# Shaping a minibinder for a SnoaL-like domain-containing protein

The target is a SnoaL-like domain-containing protein.

Target sequence: MTEQIESSEASTGSVDDTMRPRHTEEAAVLAAADALIAAFGHHDVERYFAAFRPDASFVFHTHPERLESVADYRDLWRSWERDSGFRVIDCQSSNRRVDVYGECAVFTHDVVTTVENTDGPRAPIRTTTSERETIVFARSGGGWLAVHEHLSGR

Starting minibinder: NSIIISVPNENSGGRDWEELKIDLGATPEEIERQIRRFAKKLGFSPEDLAELMQYVDRLLREARAARQ

Predicted starting complex, target first:
Amino acid sequence: MTEQIESSEASTGSVDDTMRPRHTEEAAVLAAADALIAAFGHHDVERYFAAFRPDASFVFHTHPERLESVADYRDLWRSWERDSGFRVIDCQSSNRRVDVYGECAVFTHDVVTTVENTDGPRAPIRTTTSERETIVFARSGGGWLAVHEHLSGR
Amino acid sequence: NSIIISVPNENSGGRDWEELKIDLGATPEEIERQIRRFAKKLGFSPEDLAELMQYVDRLLREARAARQ
Repeated sequence: MTEQIESSEASTGSVDDTMRPRHTEEAAVLAAADALIAAFGHHDVERYFAAFRPDASFVFHTHPERLESVADYRDLWRSWERDSGFRVIDCQSSNRRVDVYGECAVFTHDVVTTVENTDGPRAPIRTTTSERETIVFARSGGGWLAVHEHLSGR
Repeated sequence: NSIIISVPNENSGGRDWEELKIDLGATPEEIERQIRRFAKKLGFSPEDLAELMQYVDRLLREARAARQ
């Protein structure tokens, strides 16, 4: 079918992943990851947390306990804002990999994050760190939502 | 494998940021010398220097815990 892309898109009401399953699904997960990273990097709290399923879990090397929900992480985030003047200034992603496993996908990348705080000496103070991050996505409502984030040092 | 800390340079009216780059492999003595030099350059009070040392110590502890 030399016109398969055009006729397939015109004739099917299903998700187009059957025509290019790995590339289409990988692209969708990467787009979800890009949106999550951009929201985080702009300190767009509502868009950032909307990228996660409400029962997502989080492991941050900077926090001693596993966070067991978006609600728990939002409470922690609010405390950083309230108590420390926390803001994300920039988030740069590189070395990105996506592996799709049916209803789940694993996204990994290197991340360089700059945050600002106002409770340190001579405010504001900015800190730039390099980390490795894994974000696990699950299919949700025709798209992909993050269900787990693991952040570790290099 | 480094942490970068930046503060505004008040001598520039706050337009420039001064950076302190700390190697995670540096010794405590080396790090202390870096912090004291940075603080002196920027005119930190003794209280601000003490807070900076605690701030850096916390960041290093967190970064090193992630490598275990």

All structures and binding changes here come from computational prediction, and none has been measured.

## The first strand and its surroundings

What happens when the starting binder takes V7D and L52K? The modelled interface deteriorates sharply, and the variant finds no reliable placement. In the starting design, Val7 on the first strand rests against target Ile125, and Leu52 on the second helix against target Pro121. Charging these nonpolar contacts is probably costly, though either substitution could be responsible.

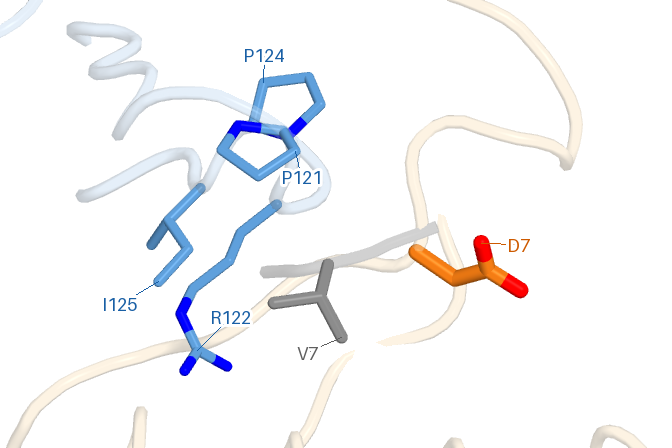
V7D near target Pro121, Arg122, Pro124 and Ile125, with the old side chain gray, the new one orange and target residues blue. Here and below, any dashes link polar atoms that lie close in one sampled model; the text goes by what most predictions agree on, which may be fewer bonds.

How does the starting design respond to I5Q, P8I and L42E? It is predicted to bind far worse, again without a dependable binding mode. Before the change, binder Ile5 only grazes the target, Pro8 meets target Pro124, and the backbone of Leu42, on the first helix, hydrogen-bonds to target Arg122. Making two hydrophobic residues polar may disturb the binder's own fold.

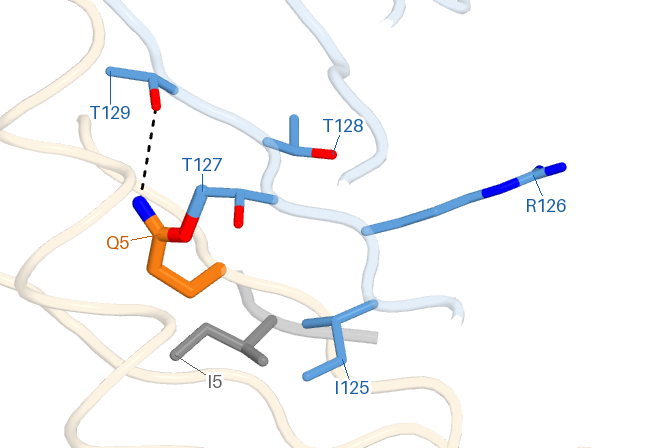
I5Q beside the target strand from Ile125 to Thr129.

What do V7A, G43E and L59V do? The modelled interface is about as good as before, so the starting design stays. Binder Ala7 only brushes target Ile125, loop residue Glu43 keeps the backbone hydrogen bond to target Arg122, and Val59 still meets target Thr127. New contacts from binder Ile5 and Tyr55 to that threonine may offset the smaller side chains.

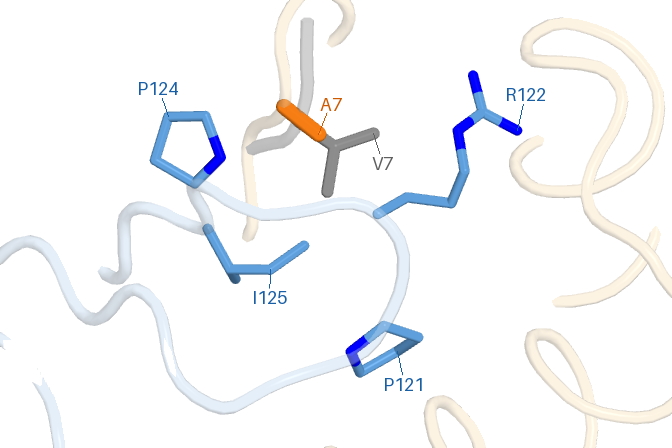
V7A near target Pro124 and Ile125.

## The binder's loops and the length of the interface

How do the loop substitutions E10S and F44A fare? They make little predicted difference and are not kept. The binder loses Glu10's salt bridge to target Arg122 and most of Phe44's packing against target Pro121 and Arg122. Binder Asp48 now forms a salt bridge with the arginine, which may compensate.

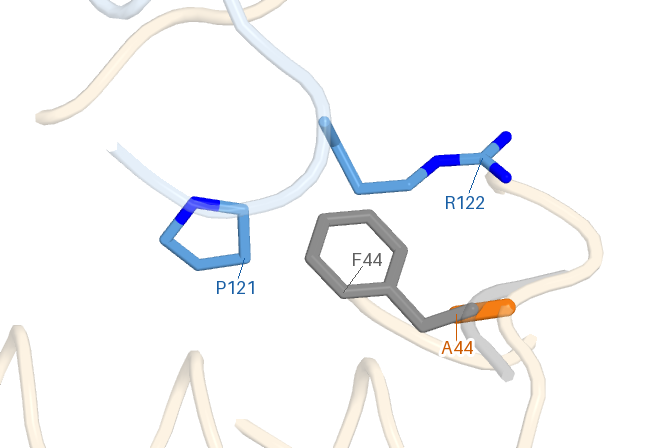
F44A beside target Pro121 and Arg122.

What follows from E10K, E51H and A63Y? This variant outperforms the start in silico and becomes the best design so far. Binder Lys10 gives up the salt bridge but still lies against target Arg122. On the second helix, His51 keeps Glu51's contact with target Pro121, adds Gly120, and hydrogen-bonds to the backbone of target Asp119. Binder Ala63 had no stable contact, whereas Tyr63 reaches target His61, Thr62 and Thr129. The two rings plausibly broaden the interface, but this step cannot divide the credit.

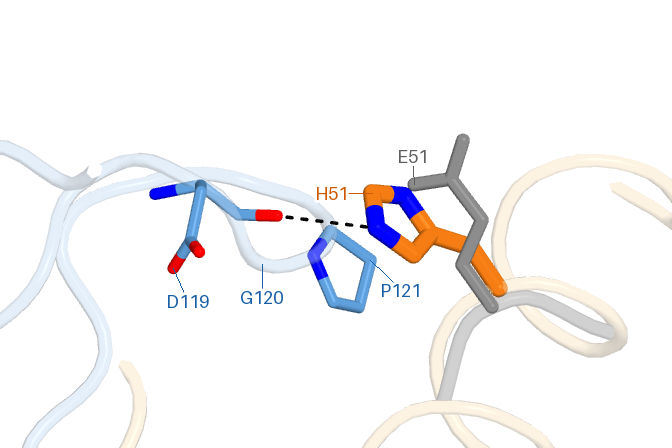
E51H next to target Asp119, Gly120 and Pro121.

What is the effect of adding I3R and I4M? The result is a large predicted loss, with no trustworthy arrangement of the complex. In the best design so far, binder Ile3 lies against target Thr129, while Ile4 pairs backbone to backbone with target Thr128. Isoleucine favors strand geometry, so replacing two in a row may loosen this pairing.

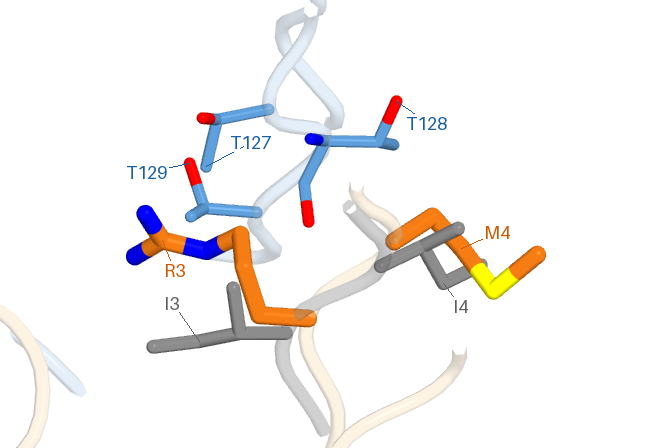
I4M and I3R, overlaid on the earlier design's pose, beside target Thr127, Thr128 and Thr129.

And with K10E and Y63L? Predicted binding holds level, and neither is carried forward. Binder Glu10 touches target Arg122 without restoring the salt bridge. Leu63 only skims target His61 and Thr62, while binder Leu59 regains a contact with target Thr127 that it lost in the fifth step. The tyrosine's wider reach therefore seems dispensable in this combination.

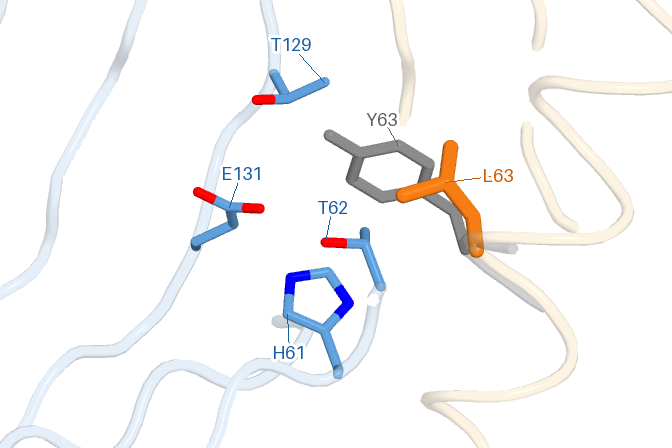
Y63L near target His61, Thr62, Thr129 and Glu131.

Where do P8L and E62M lead? The modelled interface improves, and both join the best design so far. The partners are unchanged, with binder position 8 on target Pro124 and binder position 62 on target Thr62, so the contacts alone do not explain the gain. Leucine frees a backbone NH that proline lacks, and methionine offers a less polar surface than glutamate. Either might help.

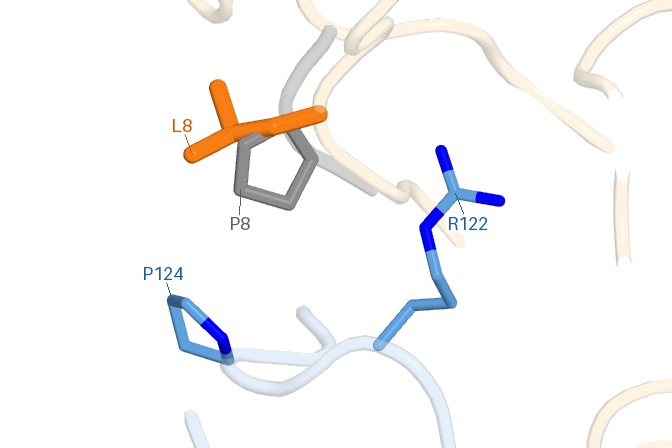
P8L beside target Arg122 and Pro124.

## In and around the target's Asp119–Arg122 loop

What changes with R15G and F44M? The variant performs about equally in silico and is set aside. Binder loop position 15 has no lasting target contact with either residue. Met44 keeps Phe44's contact with target Arg122 but leaves Pro121, suggesting that an aromatic ring is optional here.

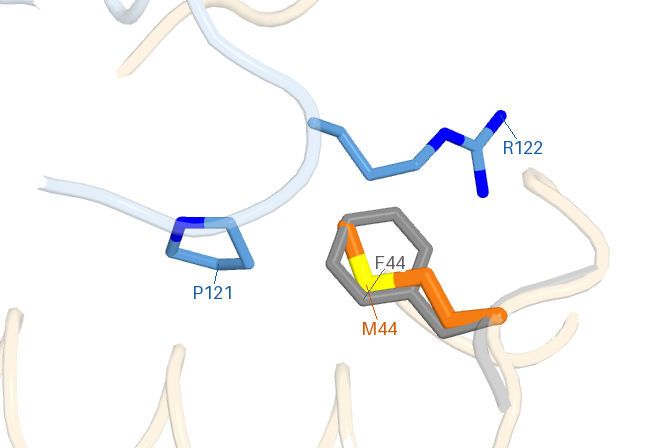
F44M near target Pro121 and Arg122.

How does the binder fare with K10R, H51S and Y55H? There is no clear predicted gain or loss, so none is retained. Binder Ser51 loses the hydrogen bond to target Asp119, and His55 keeps only Ile125 of the four target residues Tyr55 covered. However, binder Arg10 hydrogen-bonds to the backbone of target Pro121, despite the nearby positive charge of Arg122, and Leu8's backbone bonds to that target arginine. These new bonds may balance the losses.

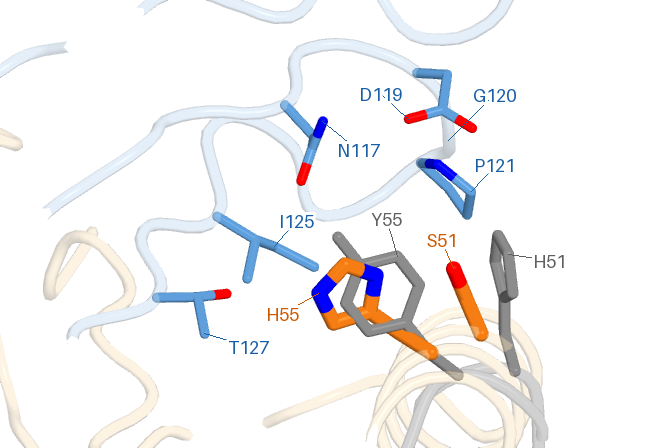
Y55H and H51S near target Asp119, Gly120, Pro121 and Ile125.

What comes of R15E and Q54A? Predicted binding is essentially unchanged, and the best design so far stands. Neither binder position touches the target consistently, before or after, which probably explains why even a charge reversal goes unnoticed.

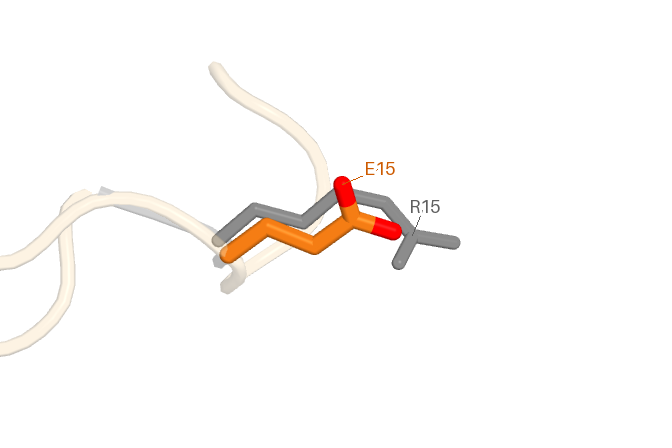
R15E, with no target residue close enough to be drawn.

What about two tryptophans, F44W and H51W? The modelled interface neither improves nor deteriorates appreciably, and the pair is dropped. Binder Trp44 touches only target Arg122. Trp51 spreads over target Gly120, Pro121 and Ile125 but forfeits the hydrogen bond to Asp119, while binder Leu52 leaves Pro121. The added bulk seems to exchange contacts without a net benefit.

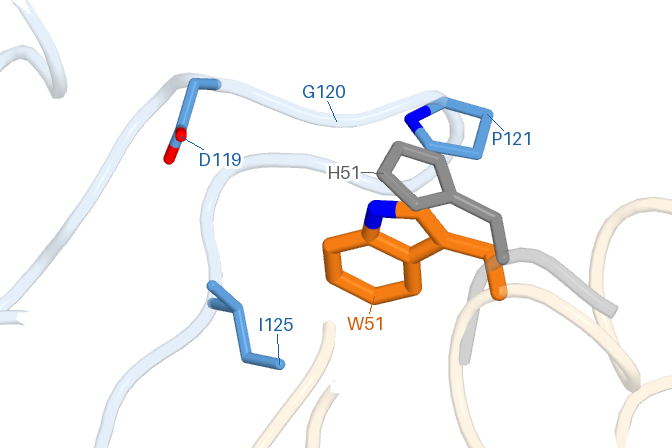
H51W beside target Asp119, Gly120, Pro121 and Ile125.

How do H51R and Y63H compare? They match the best design so far in silico without replacing it. Binder Arg51 hydrogen-bonds to the backbone of target Gly120 instead of Asp119, and binder His63 retains the tyrosine's packing on target His61, Thr62 and Thr129. Each appears able to do a similar job to the residue it replaces.

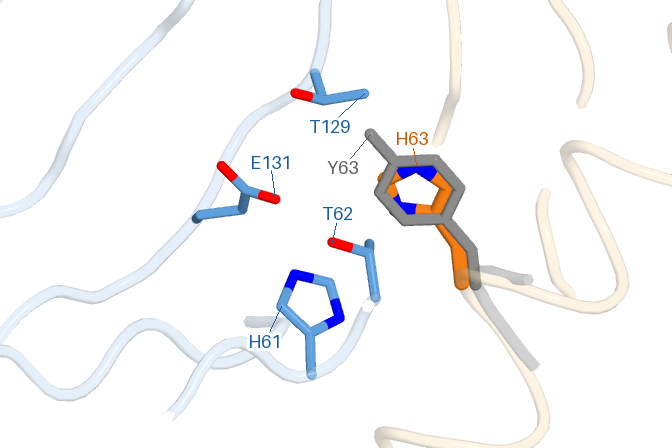
Y63H near target His61, Thr62, Thr129 and Glu131.

What results from I4E and Y55D? The variant underperforms heavily in silico and is discarded. Binder Glu4 keeps the backbone pairing with target Thr128, but Asp55 abandons the target loop and scarcely reaches Ile125. Binder His51 also loses its hydrogen bond to target Asp119. Since histidine was tolerated at position 55, the trouble may be a short, negative side chain near Asp119, although glutamate could also weaken the binder's strand.

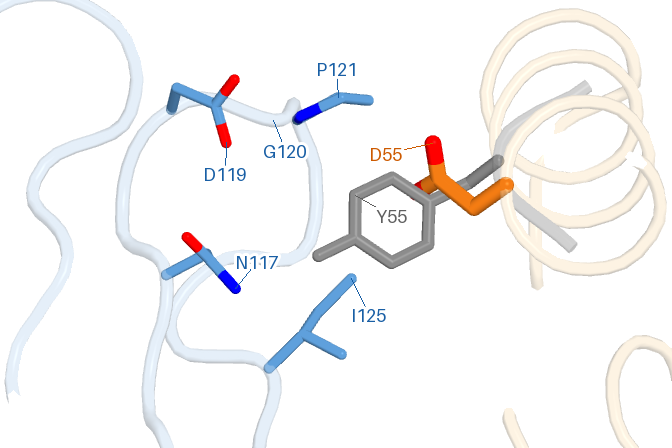
Y55D near target Asn117, Asp119, Gly120, Pro121 and Ile125.

## The strand pairing and the second helix

What do I5V and L8I bring? The design is predicted to bind better and becomes the best design so far. Binder Val5, like Ile5, hardly meets the target. Ile8 stays on target Pro124 and adds a backbone hydrogen bond to Arg122. That arginine also gains packing from binder Val7 and a salt bridge from Asp48, while losing its bond to Leu42. Both new residues are β-branched and may settle the strand together. Ile8 also appeared in the second step, which suggests that its companions caused that loss.

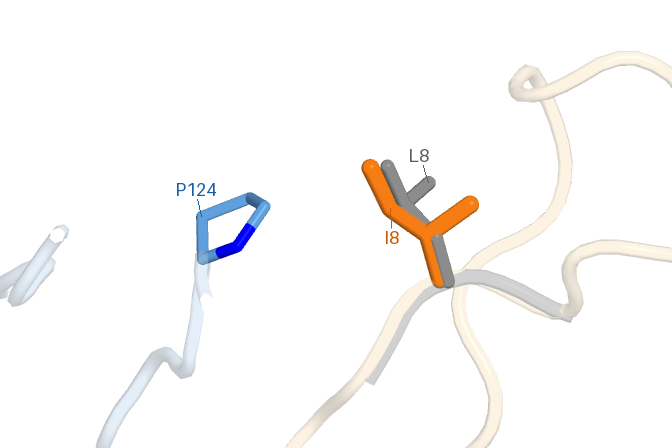
L8I against target Pro124.

How do E47D and M62W play out? The modelled interface deteriorates, so neither is adopted. Binder Glu47 had come to rest on target Pro121, which the shorter Asp47 almost misses. Binder Trp62 keeps target Thr62 and adds target His63. Either the lost reach or an awkward fit of the large ring could account for the outcome.

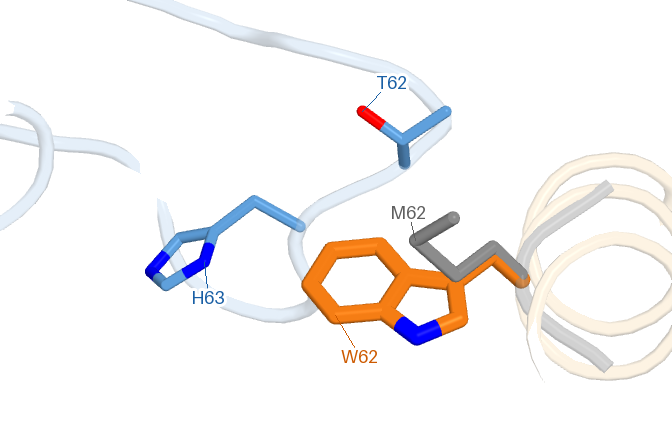
M62W beside target Thr62 and His63.

What happens with I4T and A65R? They give a predicted loss and are left out. Binder Thr4 still pairs with target Thr128, and helix position 65 makes no persistent target contact either way. Farther along, binder Val7 and Ile8 lose their contacts with target Arg122, and Glu47 leaves Pro121. A more polar residue at position 4 may shift the strand, but the two substitutions are not tested separately.

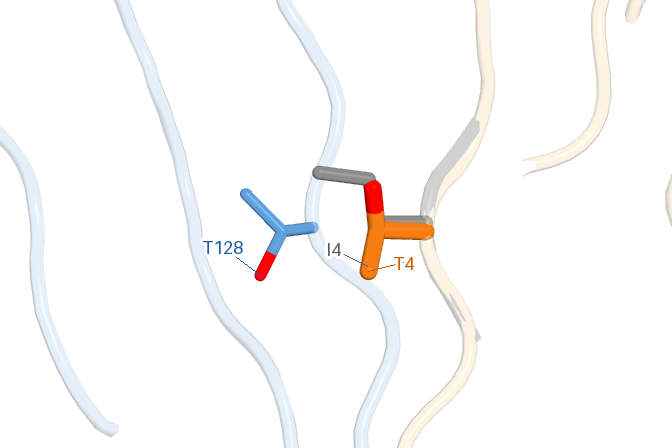
I4T next to target Thr128.

## What this target wants from a binder

The best design overall comes from the fifteenth step and is predicted to bind far better than the start. It carries I5V, P8I, E10K, E51H, E62M and A63Y.

Final sequence: NSIIVSVINKNSGGRDWEELKIDLGATPEEIERQIRRFAKKLGFSPEDLAHLMQYVDRLLRMYRAARQ

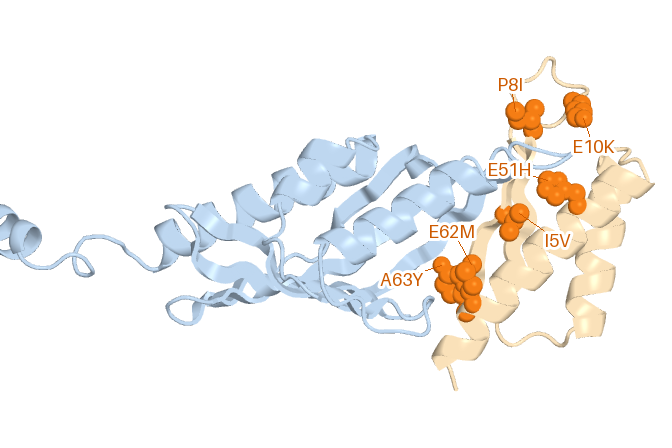
The final complex, with the target pale blue, the binder pale orange and side chains that differ from the start as orange spheres.

The predictions favor a largely hydrophobic, β-branched binder strand. Its backbone pairs with target Thr128 and Arg126 through Ile4 and Ser6, while Ile3, Val7 and Ile8 cover target Thr129, Ile125 and Pro124. Binder Trp17, never varied, adds packing on target Pro124 and Arg126.

On the second helix, they favor side chains that can both pack and hydrogen-bond. Binder His51 bonds to the target loop's backbone, Tyr55 to target Asn117 and Thr127, and Tyr63 to target Glu131, though some replacements are tolerated at all three. Binder Glu47 reaches target Pro121, Asp48 pairs with Arg122, and Leu59 and Met62 give nonpolar contact with target Thr127 and Thr62. Binder positions 10, 15 and 44 appear permissive.

Because every step combines substitutions, the cautions apply to combinations. The predictions favor keeping charge away from binder positions 3, 4, 7, 42, 52 and 55, and avoiding tryptophan at 62 together with a shortened residue at 47. They also favor keeping Ile4, since every variant that replaces it underperforms in silico.